# Nanobody variants against an addiction module antidote protein

The target is an addiction module antidote protein from Gammaproteobacteria. Its site is a mainly helical surface of aromatic, aliphatic and charged side chains, together with part of the N-terminal segment.

Target sequence: MTKVNAKRVNEITGDYEAWLISHLKNKKAALAHLQVALDEYQQDGDREAFMLSLRHVAIAQGGIAHLANETHLNRENLYRLLSGKGNPTLETLTTILRGMGMRIKLAVA

Starting nanobody (VHH) sequence: QLQLVESGGGLVQAGGSMRLSCAASRNIIGFFMGWHRQAPGKQRELVAKILSDDTDYADSVKGRFTISRDNTKNTVYLQMNSLKVEDTAVYYCAAVRFTSLEAYWGQGTQVTVSS

Co-folded model of the target and the binder:
């Protein structure tokens, strides 16, 4: 499978990222996006991909600073957590989701 | 990994129509799908992209090209109508996984529009 050089990939990927963030401003789209990301995490354990998805939704839904204010979380810690290297506690994850107007529900597999 | 294979390209007269297909080696639910093209001596450019039901098109093809997807067949289509000589290019299918933004590309299919 052919890959383009790294600079071209970054330019093309940036266009898709901007479009994704614009798409995620819609709350229903943001919810669907996180559902796909969580399903993929449950299958492959890729926490960094899930945290990146949270970051994109946070940016689209008003920004990370706004989310920190809504949740009363430390701004610097929230930025670090959403960089993809964080491993939030269940309490922190649910706090972030509630700040986005979302909650966790379980479904039969 | 995701493999993409384009088909449907060839020679067509200006004003004609052509449909490109892109078959994916796995389901494409978690991906943006798109078509890009590269004419000789030019940079690769976006033609059309699709995410769920949202579509976006380059201004140069709006009203003439339609992107669609069939998730049950893991396939993306580009219907090209009212073709112009300036549409001549190698057309590449692209998939971008939206949880990682990793991009995957097909080998390309040549579209040649003769006057």
């Amino acid at each position: 499978m052919t890959k383009v050089n790294a600079k071209r990939v970054n330019e093309i990927t940036g266009d898709y990222e901007a479009w994704l963030i614009s798409h995620l401003k819609n709350k229903k789209a943001a919810l669907a996006h996180l559902q796909v990301a969580l399903d993929e995490y449950q299958q492959d354990g890729d926490r960094e991909a899930f945290m990146l998805s949270l970051r994109h939704v946070a940016i689209a839904q008003g920004g990370i600073a706004h989310l920190a204010n809504e949740t009363h979380l430390n701004r610097e810690n929230l930025y670090r957590l959403l960089s993809g290297k964080g491993n939030p506690t269940l309490e922190t994850l649910t706090t972030i989701l509630r700040g986005m107007g979302m909650r966790i529900k379980l479904a039969v597999a | 990994q995701l493999q993409l294979v384009e088909s449907g390209g060839g020679l067509v007269q200006a004003g004609g129509s052509m449909r490109l297909s892109c078959a994916a080696s796995r389901n494409i639910i978690g991906f943006f799908m798109g078509w890009h093209r590269q004419a000789p001596g030019k940079q690769r450019e976006l033609v059309a992209k699709i995410l769920s039901d949202d579509t976006d098109y380059a201004d140069s093809v709006k009203g003439r090209f339609t992107i669609s997807r069939d998730n049950t067949k893991n396939t993306v289509y580009l219907q090209m109508n009212s073709l112009k000589v300036e549409d001549t290019a190698v057309y590449y299918c692209a998939a971008v996984r939206f949880t990682s933004l990793e991009a995957y590309w097909g080998q390309g299919t040549q579209v040649t529009v003769s006057s």

Numbering runs sequentially along each chain and follows no antibody scheme. Every structure and ranking here comes from computation, with no experimental measurement behind it.

In the starting model, the binder's CDR1 and CDR2 loops cover target Tyr16, Trp19, Leu20 and His23. CDR3 reaches target Thr13, Glu17, His33, Ala37 and Glu40, while the framework rests on target Val4 and Ile12. Each round applies mutations to the parent, the best-ranked binder so far.

## Round 1

With p.Arg97Gly and p.Leu101Met, the variant ranks about the same as the parent, which is retained. Glycine gives up the arginine's salt bridges to target Glu40 and Asp44. The longer, flexible methionine keeps the leucine's contacts with target Thr13 and Glu17 and adds Tyr16, Leu52 and His56. The gain may offset the loss, or both may matter little.

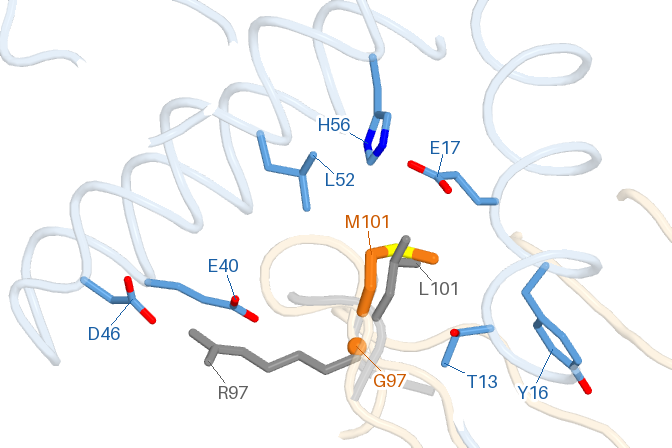
The p.Leu101Met and p.Arg97Gly sites with target Tyr16, Glu17, Glu40 and His56, showing old side chains in gray, new ones in orange and target residues in blue. Only one of the repeated predictions is pictured each time, with dashes for its possible hydrogen bonds; the text goes by what most predictions agree on, which may be fewer bonds.

## Round 2

The combination of p.Ile50Leu, p.Val96Arg and p.Arg97Tyr ranks worse and is dropped. In the parent, Ile50 grazes target Trp19, Val96 lies against target Tyr16, and Arg97 pairs with two target carboxylates. The variant cannot be placed reliably, so its contacts are unknown. A long, charged arginine may fit poorly in the valine's place, but no mutation is tested alone.

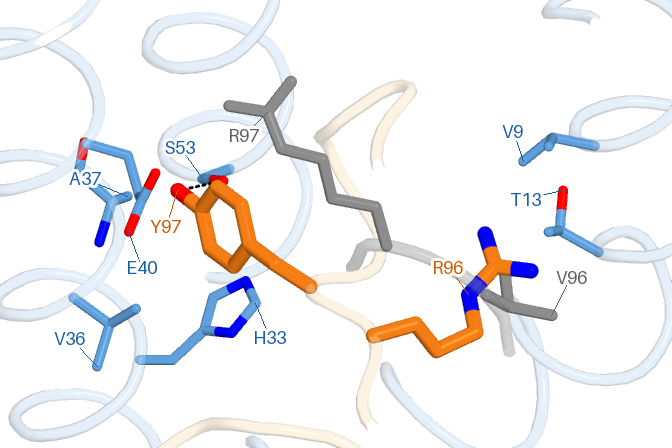
The p.Arg97Tyr and p.Val96Arg sites with target Thr13, His33, Ala37 and Glu40.

## Round 3

Introducing p.Lys49Ile and p.Leu101Thr gives a worse rank, and the parent stands. Binder Lys49 originally lies along target Tyr16 and Trp19, and binder Leu101 against target Thr13 and Glu17. Both replacements are shorter and branch near the backbone, which could limit their reach, although there is no dependable model of the complex to confirm this.

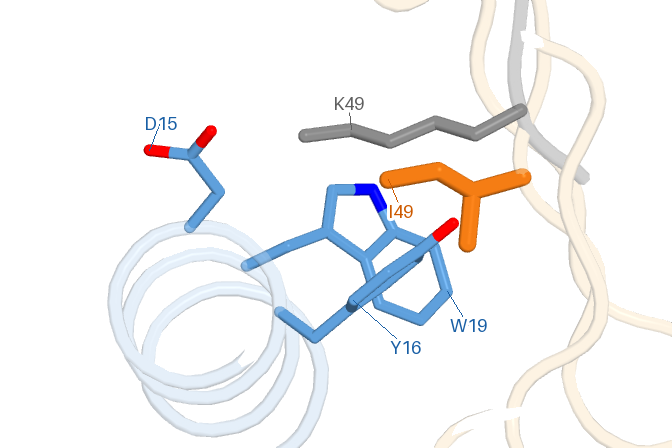
The p.Lys49Ile site with target Asp15, Tyr16 and Trp19.

## Round 4

Mutations p.Phe32Tyr and p.Thr55Gln leave the rank essentially unchanged and are not kept. Binder Phe32 contacts target Tyr16, Trp19 and Leu20, whereas the more polar tyrosine retains only Tyr16. Binder position 55 skims target Trp19 with either side chain. Elsewhere, binder Leu101 picks up target Leu52, possibly compensating for the reduced packing.

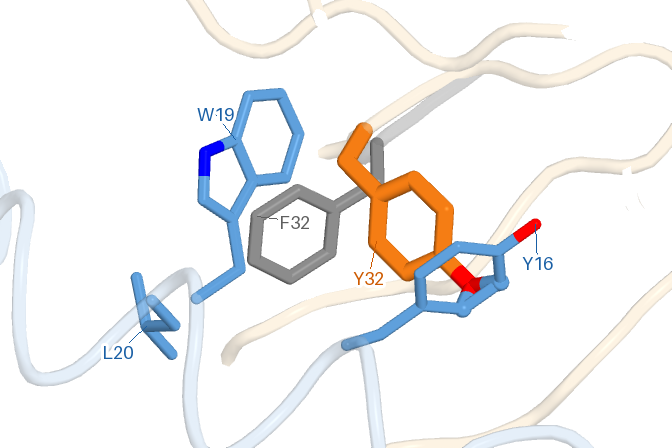
The p.Phe32Tyr site with target Tyr16, Trp19 and Leu20.

## Round 5

A variant carrying p.Ile50Phe and p.Arg97Tyr ranks worse and is set aside. Its binding mode is unresolved. Tyrosine lacks the charge that pairs binder Arg97 with target Glu40 and Asp44. Binder Ile50 has only marginal contact with target Trp19, so a bulky ring there might instead disturb the nanobody's own packing.

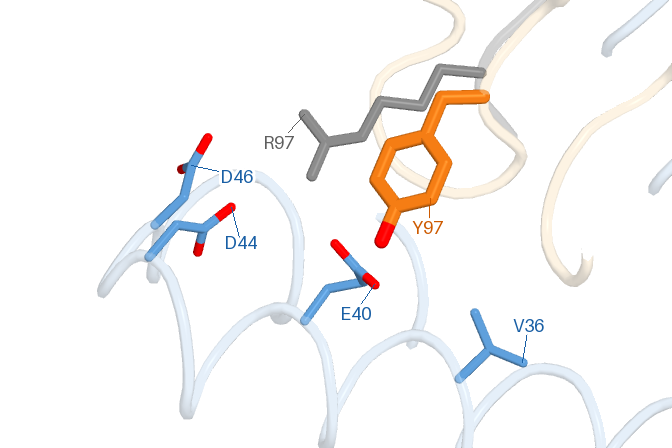
The p.Arg97Tyr site with target Val36, Glu40, Asp44 and Asp46.

## Round 6

The pair p.Asp56Asn and p.Leu101Tyr ranks about level with the parent, which stays. Binder position 56 loses its contact with target Trp19. The new tyrosine leaves target Thr13, lies against Tyr16, Glu17 and His56, and hydrogen-bonds to that histidine. Hydrogen bonds from binder His36 to target Tyr16 and from binder Thr99 to target Glu40 disappear, as does binder Trp105's contact with target Val4. Gains and losses appear to cancel.

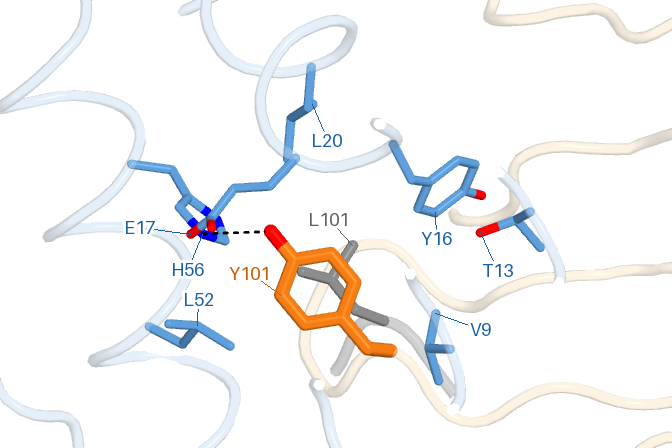
The p.Leu101Tyr site with target Thr13, Tyr16, Glu17 and His56.

## Round 7

Together, p.Ser52Gly and p.Leu101Met make no appreciable difference to the rank, so neither is adopted. Binder position 52 has no stable target contact before or after. Methionine again reaches target Tyr16 and His56 while keeping Glu17, but here it leaves Thr13. Binder Trp105 also loses target Val4, suggesting that packing is merely redistributed.

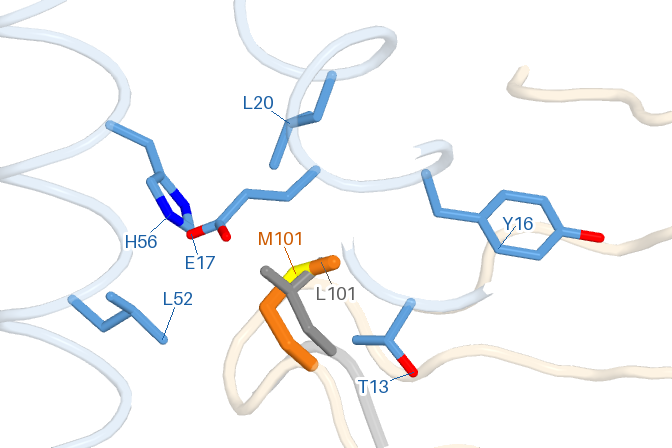
The p.Leu101Met site with target Thr13, Tyr16, Glu17 and His56.

## Round 8

With p.Ser52Glu, p.Phe98Ala and p.Glu102Asp, the design ranks far better and becomes the parent. Binder Phe98 sits against target Leu20 and His33, which alanine only brushes. At two previously unengaged binder positions, Asp102 forms a salt bridge with target Arg8 and Glu52 lightly touches target His23.

The nanobody shifts, gaining backbone hydrogen bonds between its Thr99 and target Ser53 and between its Ser100 and target Arg8. Removing the large ring may let CDR3 settle more closely, but the improvement belongs to the three mutations jointly.

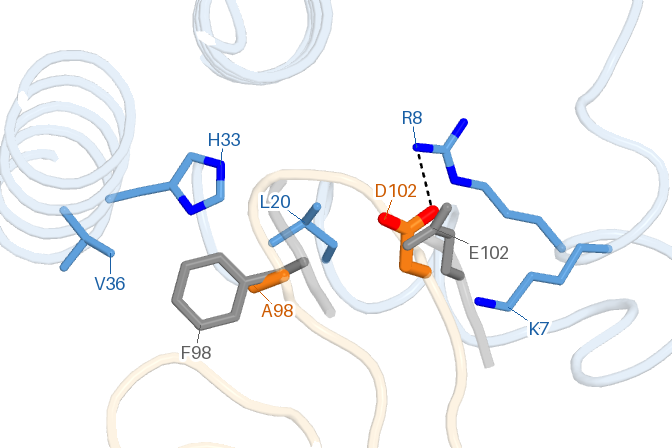
The p.Phe98Ala and p.Glu102Asp sites with target Arg8, Leu20 and His33.

## Round 9

Adding p.Ile50Leu, p.Arg97Thr and p.Tyr104Leu makes the rank far worse, and all three are discarded. No trustworthy pose emerges. In the parent, Ile50 and Arg97 only graze target Trp19 and Glu40, respectively, and Tyr104 has no persistent target partner, so direct contacts do not explain the drop.

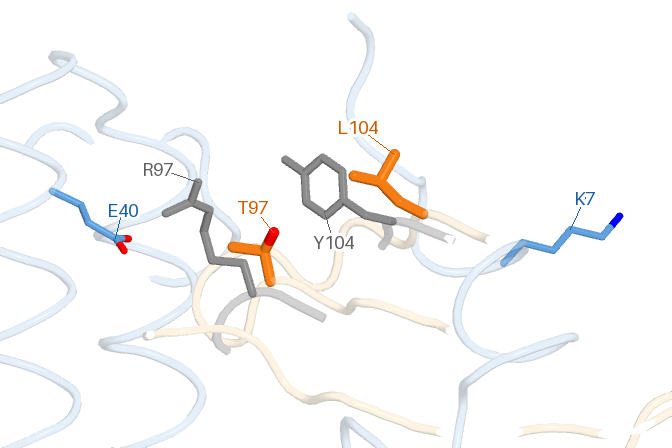
The p.Tyr104Leu and p.Arg97Thr sites with target Lys7 and Glu40.

## Round 10

The p.Lys49Asn and p.Tyr104Leu variant ranks worse, leaving the parent in place. Asparagine preserves the lysine's packing against target Tyr16 and Trp19 and adds a hydrogen bond to Tyr16, while the leucine just reaches target Met1 and Thr2. However, the binder moves, and its Ser100 loses the backbone bond to target Arg8. The added polar contact apparently does not make up for the other changes.

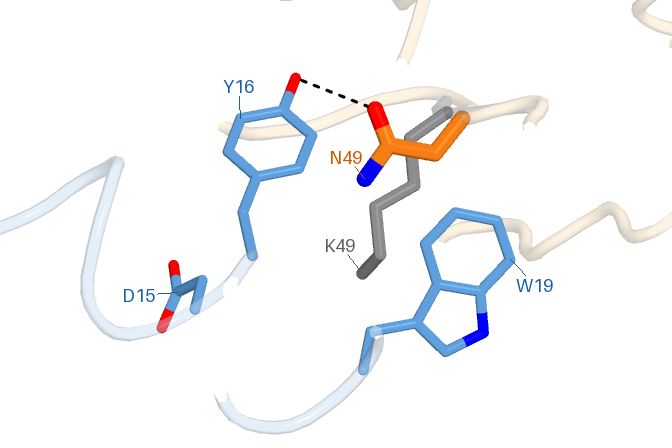
The p.Lys49Asn site with target Asp15, Tyr16 and Trp19.

## Round 11

Combining p.Lys49Trp, p.Glu52Ser and p.Ala103Arg yields a worse rank, and the parent is unchanged. Tryptophan keeps target Trp19 but loses Tyr16, and serine gives up the light touch on target His23. Where binder Ala103 skims target Lys7, arginine lies against target Thr13 and Tyr16 and hydrogen-bonds to Thr13.

In the altered pose, binder Arg44 and Trp105 gain target Ile12 and Thr13, respectively, but the backbone bond from binder Ser100 to target Arg8 is lost. The two bulky additions may push the binder into a less favorable position.

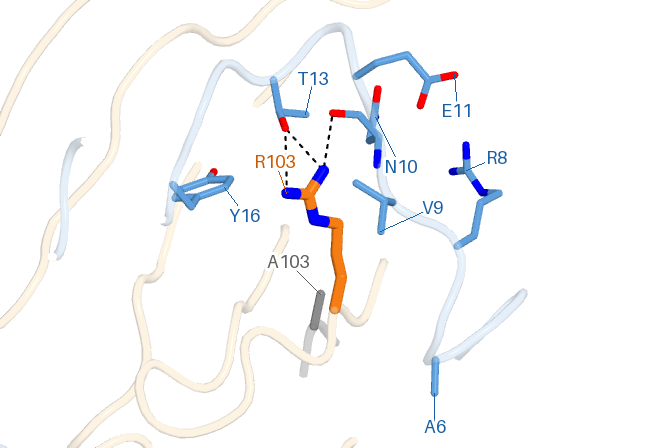
The p.Ala103Arg site with target Arg8, Val9, Thr13 and Tyr16.

## Round 12

Mutations p.Leu51Tyr and p.Leu101Met produce a design that ranks better, and both are carried forward. Tyrosine contacts target Trp19 and His23 as leucine does, but its flat ring may suit these aromatic partners more closely. Methionine keeps target Glu17 and exchanges His56 for Leu52. Binder Ser100 loses its backbone bond to target Arg8 here too, so that loss alone is unlikely to explain rounds 10 and 11.

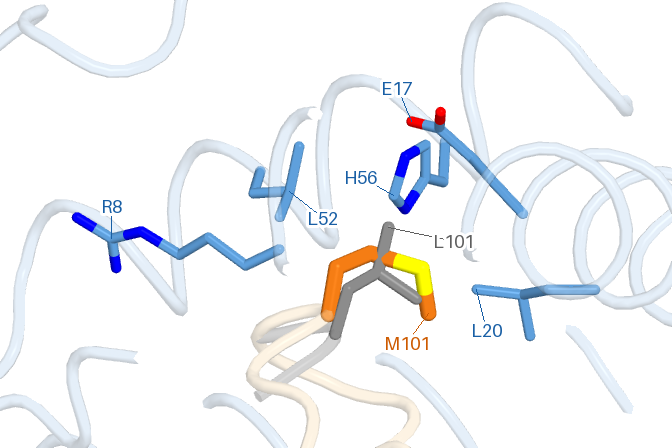
The p.Leu101Met site with target Glu17, Leu20, Leu52 and His56.

## Round 13

With p.Arg97Tyr and p.Met101Val, the variant ranks far worse and is rejected. The current parent's Arg97 forms a salt bridge with target Glu40, and its Met101 contacts target Glu17 and Leu52. Tyrosine removes the charge, and valine may be too short to span those neighbors. The variant's placement is too uncertain to test either explanation.

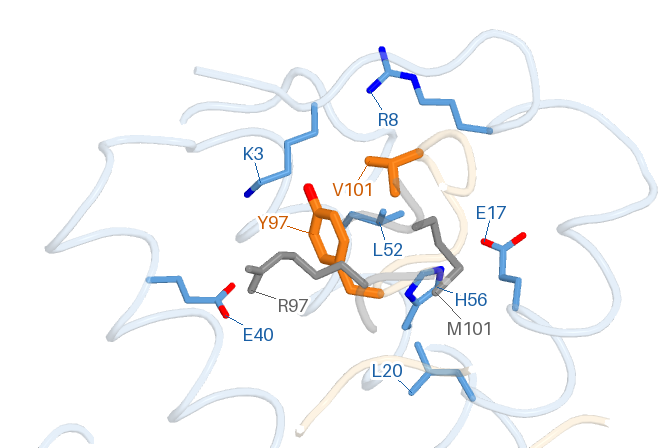
The p.Arg97Tyr and p.Met101Val variant laid onto the parent's pose, with target Glu17, Glu40, Leu52 and His56.

## Round 14

The set p.Glu52Phe, p.Asp102Thr and p.Ala103Asp ranks worse and is not retained. In this parent, Glu52 and Asp102 make only glancing contact with target His23 and Lys3, respectively, and neither replacement holds a target partner. Binder Asp103 presses against target Thr13 more than alanine does. Partly burying a carboxylate could be costly, though these small contact changes give no firm explanation.

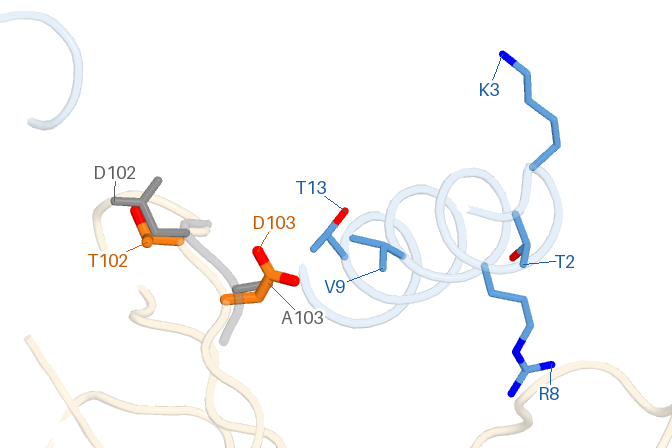
The p.Ala103Asp and p.Asp102Thr sites with target Lys3, Arg8 and Thr13.

## Round 15

Introducing p.Gly34Trp, p.Thr99Trp and p.Ser100Phe leaves the design ranking far worse, so the parent remains. Binder Trp34 lies against target Thr13 and Tyr16, where glycine scarcely meets Tyr16. Binder Trp99 spreads over target His33, Val36, Ala37, Glu40, Ala49 and Ser53, but lacks the threonine's hydrogen bonds to Glu40 and Ser53. The phenylalanine loses the serine's faint contacts with target Ala49 and Leu52.

The binder repositions, gaining a salt bridge from its Arg26 to target Glu40, a hydrogen bond from its Tyr51 to target His33, and packing of its Glu52 against target His23. Meanwhile, target Tyr16 loses its hydrogen bond with binder His36 and its packing with binder Lys49, and binder Met101 leaves target Glu17. The added bulk seems to displace established contacts.

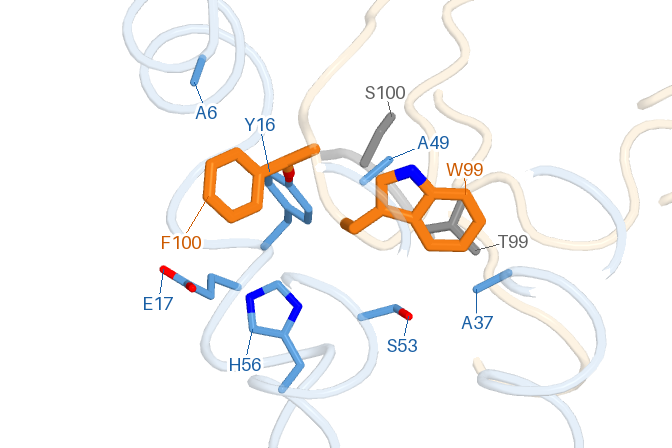
The p.Thr99Trp and p.Ser100Phe sites with target Ala37, Ala49, Ser53 and His56.

## Round 16

The pair p.Tyr51Ile and p.Ala103Ser ranks worse and is dropped. Isoleucine keeps target Trp19 but loses His23, while serine, much like alanine, only brushes target Thr13, along with Val9. This suggests that binder position 51 benefits from spanning both target rings, as leucine and tyrosine do.

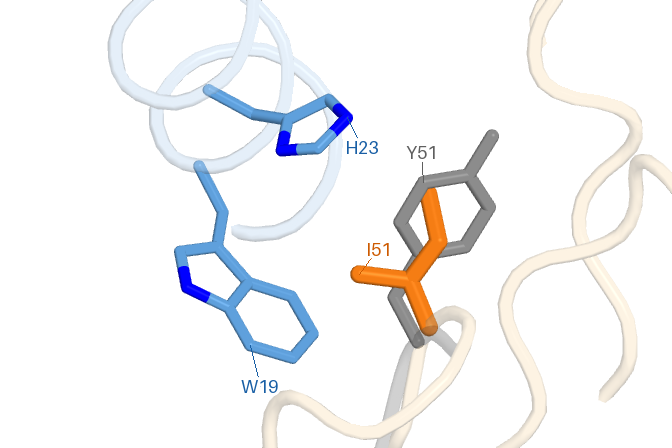
The p.Tyr51Ile site with target Trp19 and His23.

## Round 17

After p.Asp56Ser and p.Arg97Tyr, the rank is about the same and the parent is kept. Serine contacts target Trp19 more fully than aspartate does. Tyrosine replaces the salt bridge to target Glu40 with a hydrogen bond and packing, while binder Thr99 trades packing against target Glu40 for His33. The charge therefore appears dispensable here, which casts suspicion on p.Met101Val in round 13 without isolating it.

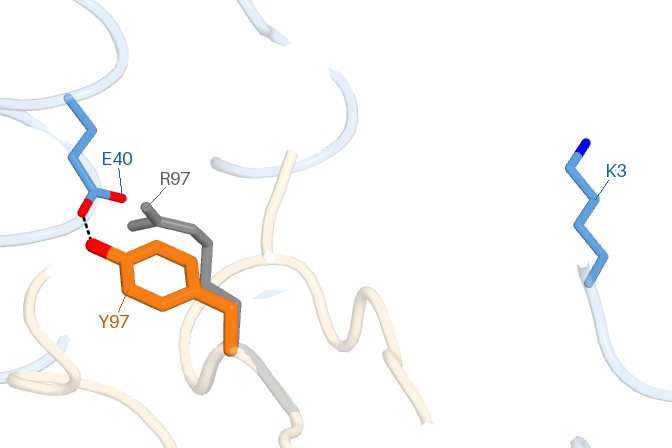
The p.Arg97Tyr site with target Lys3 and Glu40.

## Round 18

A design with p.Phe32Met and p.Ala98Pro ranks better and replaces the parent. Methionine preserves the phenylalanine's contacts with target Tyr16, Trp19 and Leu20. Proline rests against target Leu20, which alanine only grazes, and may also stiffen CDR3. Binder Tyr51 gains target Leu20 and binder Arg44 gains target Val4, while binder Asp54 loses target Trp19. Closer nonpolar packing around the target leucine is a plausible joint benefit.

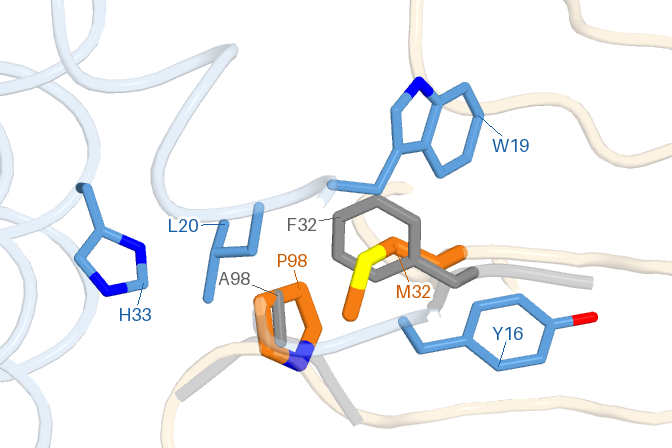
The p.Phe32Met and p.Ala98Pro sites with target Tyr16, Trp19, Leu20 and His33.

## Final design and predicted preferences

The round 18 design is the best overall and ranks far better than the start, with a confidently predicted interface. It carries p.Phe32Met, p.Leu51Tyr, p.Ser52Glu, p.Phe98Pro, p.Leu101Met and p.Glu102Asp.

Final sequence: QLQLVESGGGLVQAGGSMRLSCAASRNIIGFMMGWHRQAPGKQRELVAKIYEDDTDYADSVKGRFTISRDNTKNTVYLQMNSLKVEDTAVYYCAAVRPTSMDAYWGQGTQVTVSS

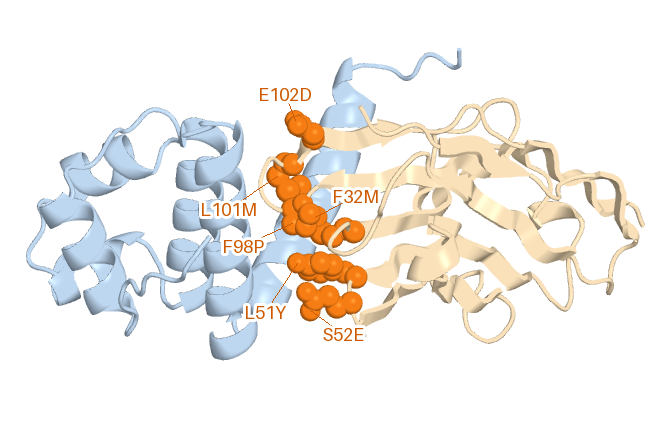
The whole final complex, with the target in pale blue, the binder in pale orange and side chains that differ from the start as orange spheres.

The predictions favor close coverage of target Tyr16, Trp19, Leu20 and His23. The binder supplies this through nonpolar Met32 and Val96, the long chain of Lys49, aromatic Tyr51 and compact Pro98. Polar groups complete the patch, with binder His36 hydrogen-bonding to target Tyr16, and binder Glu52 and Asp54 to target His23.

In CDR3, the models favor a side chain at 97 that can bond to target Glu40, a small polar threonine at 99 for target Glu40 and Ser53, and a residue at 101 with enough reach for target Glu17, Leu52 and His56, such as methionine. Framework residues Arg44, Tyr92, Trp105 and Gln107 hold the target's N-terminal region.

The predictions disfavor combinations that alter binder Ile50, replace Lys49 or Tyr104, put short branched residues at 51 or 101, enlarge Ala103, or crowd positions 34, 99 and 100 with aromatic rings. Because these mutations all come in groups, each caution is an inference. Overall, the predictions favor side chains sized to preserve the packing around target Tyr16 and Trp19 over larger ones that add contacts while displacing it.